Scientist: The target is a DUF306 domain-containing protein from Alphaproteobacteria: MKSIFFLLIFFTFSLNAKELTFKSTGKLIRNEVTEFPDGGKFISFKHEGGFETNIGKYGRYQCNGSILYNKQSALENMFFACRNIDQNGDIFISMGKRKKGSDLDRAVGQTNIIDAEGFWKNYIGYKCTYSVVYVEEIVFSPVKCKN

The starting design is a 64-residue minibinder: MSEIEKLIEKARGMSLEDAQMALLDHMDEHGLDADNADDDPDLAEFLDKFFDFLAEKFGVRESR

Co-folded model of the target and the binder:
Amino acid sequence: MKSIFFLLIFFTFSLNAKELTFKSTGKLIRNEVTEFPDGGKFISFKHEGGFETNIGKYGRYQCNGSILYNKQSALENMFFACRNIDQNGDIFISMGKRKKGSDLDRAVGQTNIIDAEGFWKNYIGYKCTYSVVYVEEIVFSPVKCKN
Amino acid sequence: MSEIEKLIEKARGMSLEDAQMALLDHMDEHGLDADNADDDPDLAEFLDKFFDFLAEKFGVRESR
């Protein structure tokens, strides 16, 4: 009698709902300032660079936005949108805003994916939190998104 | 050890973007909302300390 020893390897695929994460590196390519006589200012800015994700997508991005500072140098408003194009040419749009006296020194904020095509259509409505830091004009911006 | 000190000690061995992601993971884990930072002095202080650590370790800055 040969005993067959059955080694059952149970792969419990706990498909945790995977968060979408980005690692982005870019460049500040426009930072134009309109100064107000009272000490407030308006800034028009542009970033562009590359991104990679935890889901095998990668590509390029471009963000445009504006910042309004009051006379106490506190952030009054920030509004921006990013156009992201992956390696297959599929596009998604993220949009962010900040209100109140948010301090640029804390450089953490939120965006939403508001429009997309192709692969990215399933990510419309995702909420993302980002962090940004700079070395000279170079921008490091990881992002964490979830539904 | 405070939560900020624990996070900084954890991040001390990380790359820049991994340290930044660890901040985002911490905020998500504790239900911290970046939109509330300006109305939550404890969160604002937490963030200020973490970005001070990033500046010191990596020579980065938070603003242009």

Where does it sit?

Colleague: Across the target's β-strands, around V108, S131, V133, F140 and P142, bordered by the charged K23, R106, K144 and K146. The binder uses helices 2, 3 and 4 and its C-terminal tail. All structures and outcomes here are computed, with no affinity measured.

Scientist: The first step is D18Q/D39M. Binder D18, in helix 2, forms a salt bridge with target K23, while D39 has no lasting contact. What happens?

Colleague: The pair is predicted to be tolerated, without gain, so the starting design stays. Neither new residue holds on to the target, suggesting that this salt bridge is dispensable.

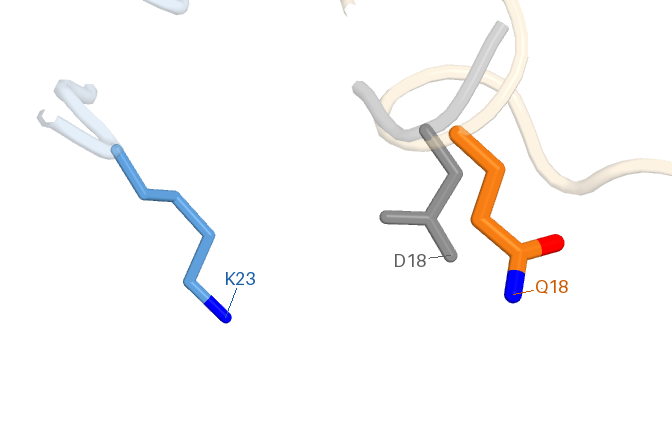
D18Q beside target K23, with the old side chain gray, the new one orange and target residues blue. Dashes in these pictures mark polar contacts in a single prediction; only those that persist from model to model count as bonds in the text.

Scientist: And Q20W? Binder Q20, also in helix 2, hydrogen-bonds to target S131 and the F140 backbone, and rests against P142.

Colleague: It ranks far worse, and the binder can no longer be placed reliably. Tryptophan is probably too large for this space.

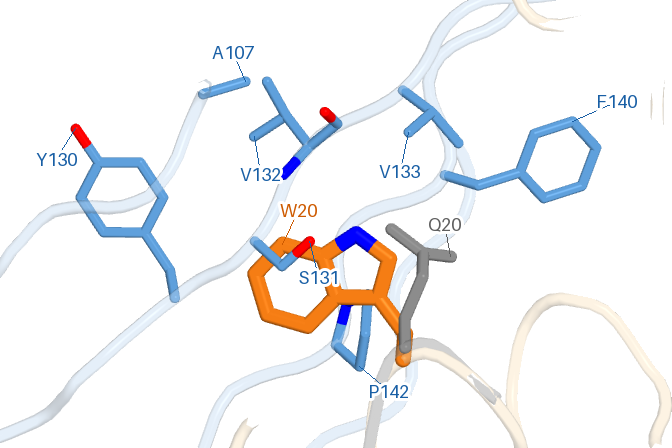
Q20W laid onto the earlier pose, near target S131, V133, F140 and P142.

Scientist: What about E17M/K49E? Binder E17 lies against target F140, and K49, in helix 4, makes no regular contact.

Colleague: Predicted affinity is higher, making this the best design so far. M17 spreads over target K23, F140 and P142, while E49 stays uninvolved. A flexible nonpolar chain plausibly suits those rings better than a carboxylate, though the mutations aren't separated.

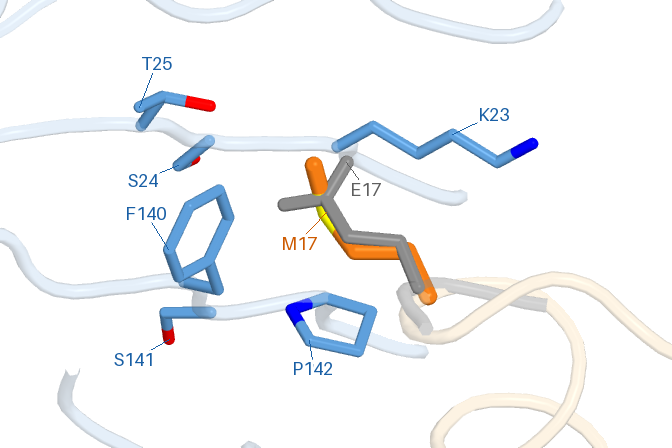
E17M with target K23, F140 and P142.

Scientist: On that design, Q20I/L47W? Binder Q20 has its hydrogen bonds and touches target V133 and P142; L47, in helix 4, meets target R106.

Colleague: That falls far behind in the prediction. I20 keeps the nonpolar contacts but loses the hydrogen bonds, and W47 lies against target V108. Isoleucine's branching near the backbone or tryptophan's bulk could be responsible.

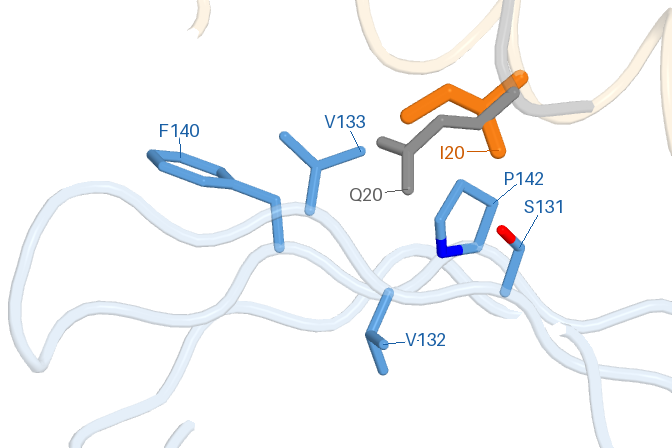
Q20I near target S131, V133, F140 and P142.

Scientist: Next is M17D/E62F. Binder M17 covers target K23, F140 and P142, and E62, in the tail, touches target A107.

Colleague: It ranks worse. D17 reaches only K23, while F62 adds target V133 to its A107 contact. Uncovering F140 and P142 is a likely cost, but either mutation could contribute.

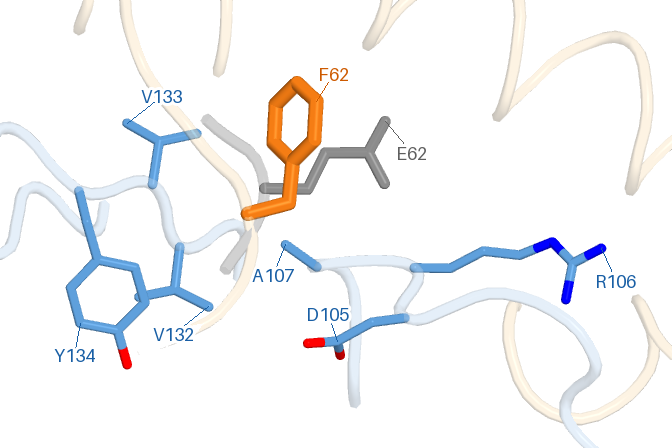
E62F near target A107 and V133.

Scientist: How about D52A, in helix 4? Here the aspartate has no consistent partner on the target.

Colleague: The ranking hardly moves, and the mutation isn't kept. Alanine makes no contact either, so there is apparently little to lose or gain.

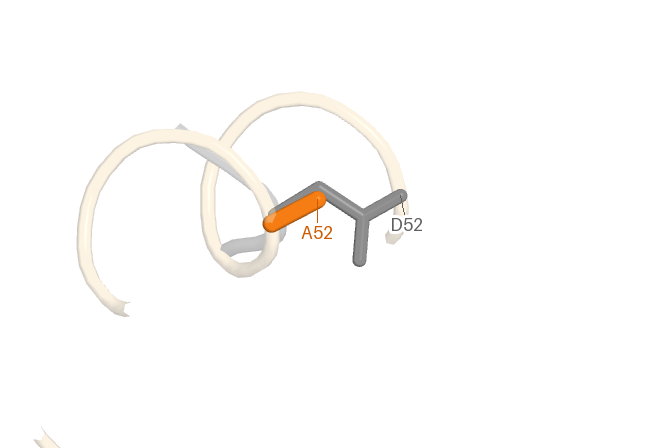
D52A, with no target residue close enough to be drawn.

Scientist: And its neighbor, F51W? The phenylalanine sits against target A107, V108 and V133.

Colleague: That is predicted to be severely damaging. W51 keeps A107 and V133 but loses V108, and binder R61 loses its backbone hydrogen bond with target Y134. The larger ring may unsettle the nearby tail.

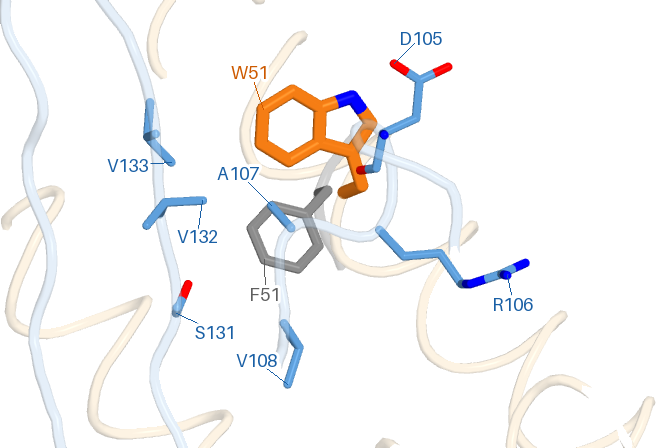
F51W among target A107, V108 and V133.

Scientist: Then Q20L, replacing the glutamine that hydrogen-bonds to target S131 and F140 and touches V133 and P142?

Colleague: It comes out ahead in the prediction and becomes the best design so far, with E17M/K49E retained. L20 nestles against target V133, F140 and P142, with a backbone hydrogen bond to S131. Leucine seems to fill this nonpolar hollow without crowding it. It branches farther from the backbone than isoleucine, although Q20I wasn't examined alone.

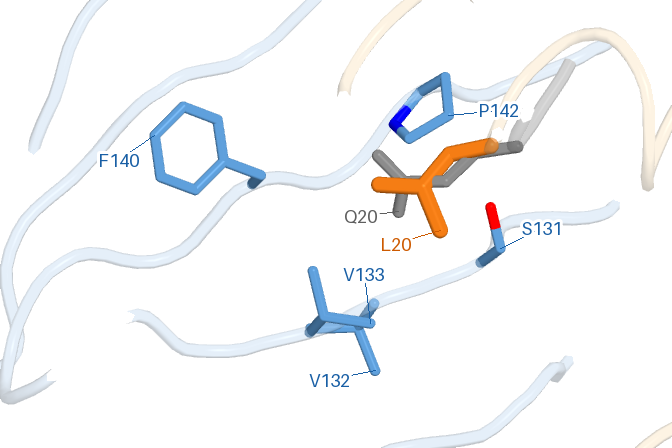
Q20L among target S131, V133, F140 and P142.

Scientist: From there, L54A/S63D? Binder L54, in helix 4, only grazes target V133, and S63, in the tail, hydrogen-bonds to target D103.

Colleague: Predicted affinity is much lower. A54 loses touch, and D63 gives up the hydrogen bond and brushes target D105. An acid may be unwelcome beside this acidic loop, and trimming the leucine could weaken the binder's own packing.

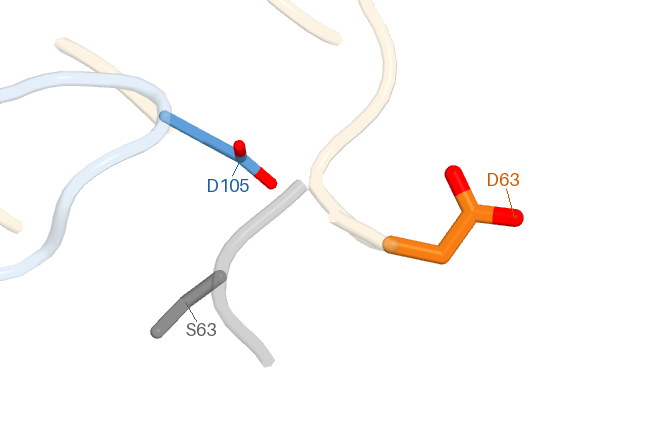
S63D near target D105, with the old binder laid onto the new pose.

Scientist: What of M17Q/D48R? Binder M17 now touches target K23, S24, F140 and P142; D48, in helix 4, forms a salt bridge with target R106.

Colleague: Together they rank far worse. Q17 hydrogen-bonds to target T25 and the S24 backbone but leaves P142, and R48 only skims R106. The new hydrogen bonds apparently can't offset the lost packing and charge pairing.

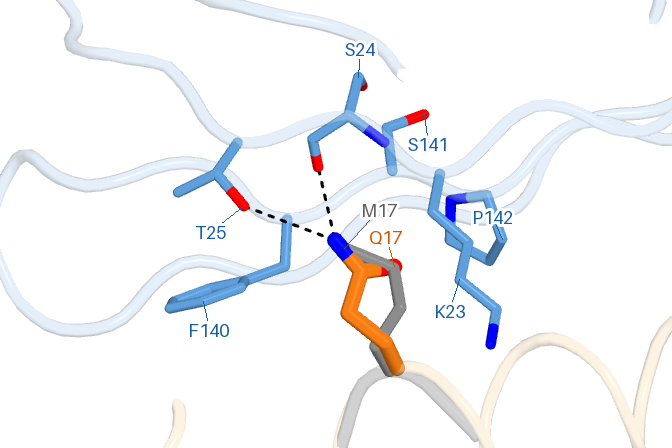
M17Q with target K23, S24, T25, F140 and P142.

Scientist: And L20Y, where the leucine lies among target V133, F140 and P142?

Colleague: It drops far behind in the prediction, with no trustworthy placement of the binder. As with tryptophan, the aromatic ring probably doesn't fit.

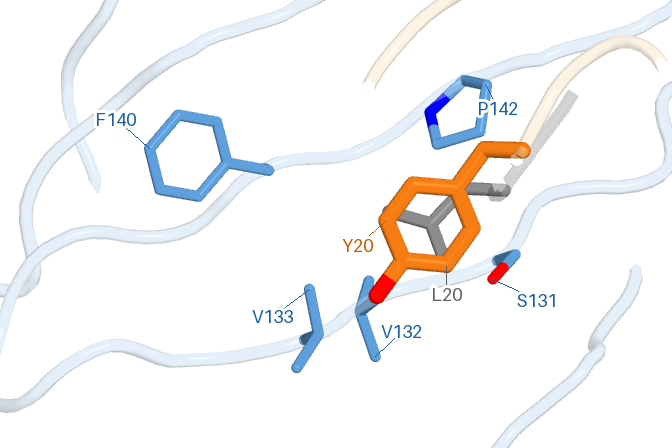
L20Y near target S131, V133, F140 and P142.

Scientist: Take L24I/R64V. Binder L24, in helix 2, spans target T129 to S131 and P142 to K144. The terminal R64 lightly brushes the target around Y69, S73 to L75 and D103 to D105.

Colleague: Predicted affinity is lower. I24 loses target V143, and binder L20 slips from target S131 and F140, while V64 meets target L28 and Y134. Isoleucine's shape may shift the helix, though the tail changes too.

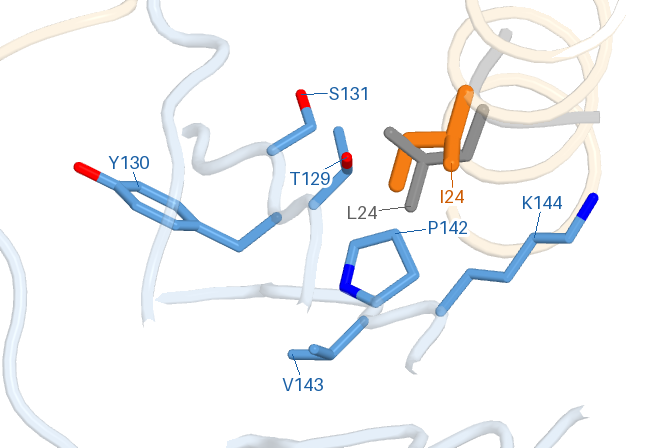
L24I beside target T129 to S131 and P142 to K144.

Scientist: What does V60A do? This tail valine rests on target V133 and V135.

Colleague: It ranks worse. Alanine reaches neither, and binder R61 loses its salt bridge with target D105. The valine probably helps pin the tail down.

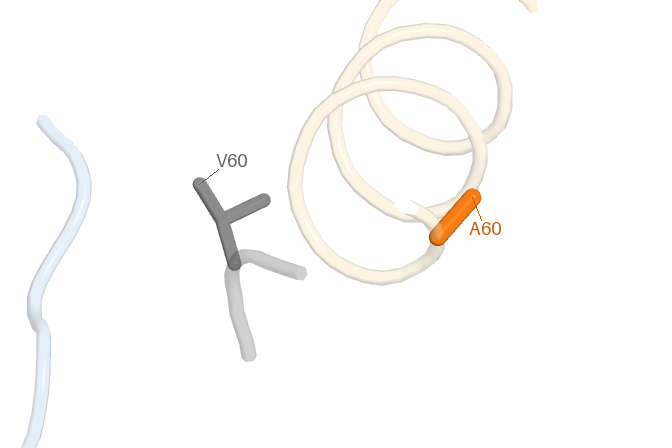
V60A, with the old binder laid onto the new pose and no target residue close enough to be drawn.

Scientist: And L24F, at the leucine spanning the target's S131 and P142 strands?

Colleague: The prediction puts it far behind. F24 gains target V108 but loses V143, and along the helix binder L16 leaves target F140 and L20 loses its hydrogen bond. The ring likely pushes helix 2 out of position.

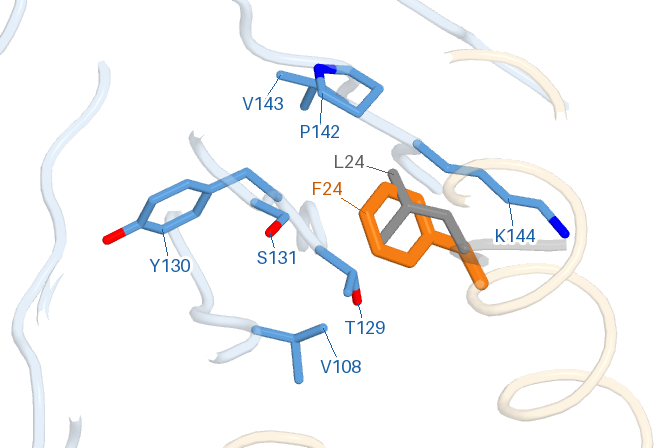
L24F among target V108, S131, P142 and V143.

Scientist: What about D48R alone, at the salt bridge with target R106?

Colleague: It is predicted to be damaging. R48 hardly reaches R106, and attraction presumably gives way to repulsion. The loss is smaller than with M17Q/D48R, so M17Q probably carries its own cost.

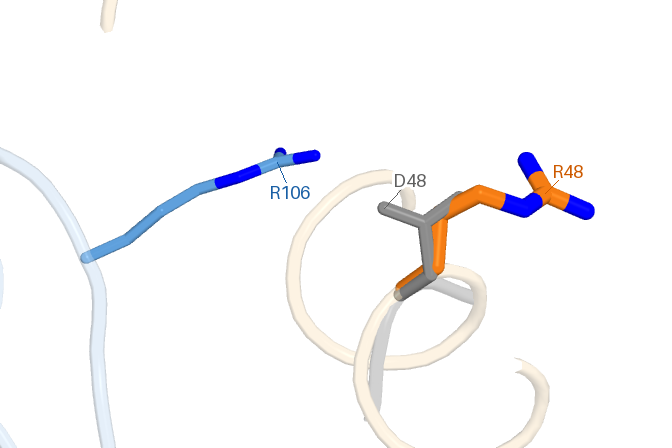
D48R beside target R106.

Scientist: Now L16F/R61K. Binder L16, in helix 2, touches target V133 and F140. R61 forms a salt bridge with target D105, lies against Y134, and hydrogen-bonds to the Y134 and E136 backbones.

Colleague: Predicted affinity falls sharply. F16 keeps both partners, but K61 holds none, and binder L20 loses target S131 and F140. Lysine may lack the reach and hydrogen bonding of arginine, or the ring may crowd helix 2.

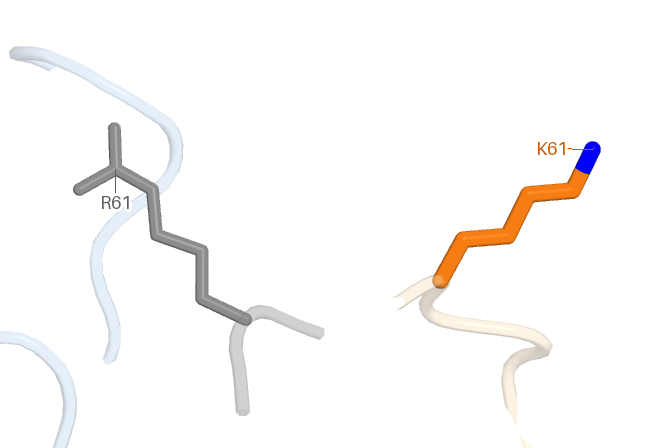
R61K, with the old binder laid onto the new pose and no target residue close enough to be drawn.

Scientist: And D35Q, in helix 3? The aspartate has a backbone hydrogen bond to target K99.

Colleague: It comes out level in the prediction and isn't adopted. Q35 keeps that bond and also touches and hydrogen-bonds to target Q110. Such a bond may do little more than replace one with water.

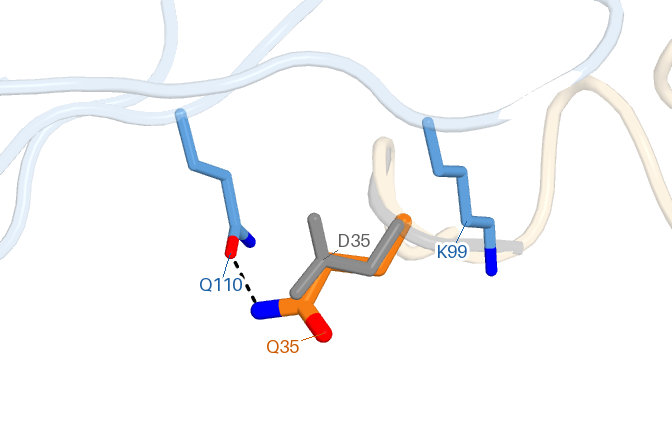
D35Q with target K99 and Q110.

Scientist: How does D28E/R64W fare? Binder D28, in helix 2, forms salt bridges with target K144 and K146, close to the like-charged E19. R64 has only glancing contacts.

Colleague: It ranks far worse. E28 keeps the salt bridges but packs less against K144, and W64 settles against target L28, Y134, E136 and E137. Binder L20 again loses target S131 and F140, hinting at a shifted helix, but the contacts don't reveal which mutation is responsible.

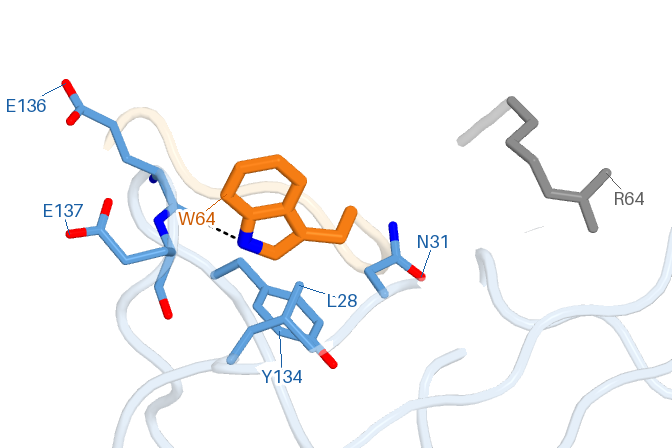
R64W near target L28, Y134, E136 and E137, with the old binder laid onto the new pose.

Scientist: And L20Q/S63D? Binder L20 sits among target V133, F140 and P142, and S63 hydrogen-bonds to target D103.

Colleague: The pair comes out behind in the prediction. Q20 regains its hydrogen bonds but loses nonpolar contact with V133 and F140, while D63 sits near the like charge of target D105. Reversing Q20L probably accounts for at least part of the loss.

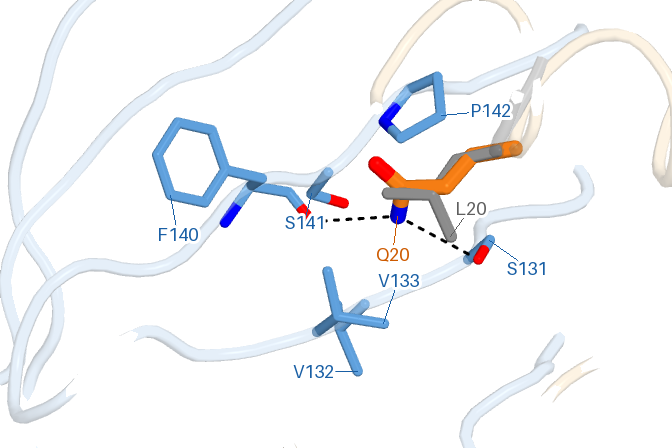
L20Q among target S131, V133, F140 and P142.

Scientist: Which design is best overall?

Colleague: The one carrying E17M/Q20L/K49E, which ranks far better than the start and has a confidently predicted interface: MSEIEKLIEKARGMSLMDALMALLDHMDEHGLDADNADDDPDLAEFLDEFFDFLAEKFGVRESR

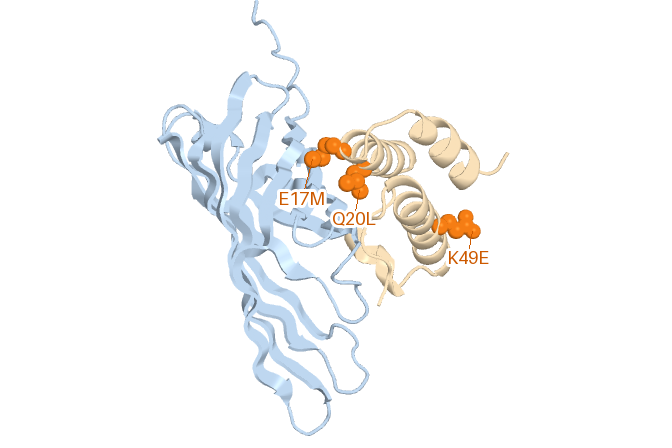
The final complex, with the target pale blue, the binder pale orange and the side chains that differ from the start as orange spheres.

Scientist: So what does this target want from a binder?

Colleague: The predictions favor a closely fitted nonpolar face on helix 2: leucine at binder position 20 against target V133, F140 and P142, leucine at 24 across the strands, and probably methionine at 17 over F140 and P142. They also favor F51 beside target A107 and V133, V60 holding the tail, and an acid at 48 facing target R106. Binder L16, D28, R61 and S63 seem worth keeping, though they change only in paired mutations, while positions 18, 35, 39 and 52 look more forgiving.

They disfavor aromatic rings at binder positions 20 and 24, tryptophan at 51, alanine at 60 and arginine at 48, and probably polar residues at 17 and an acid at 63. In these models, fitting the nonpolar surface appears to matter more than adding bulk or hydrogen bonds.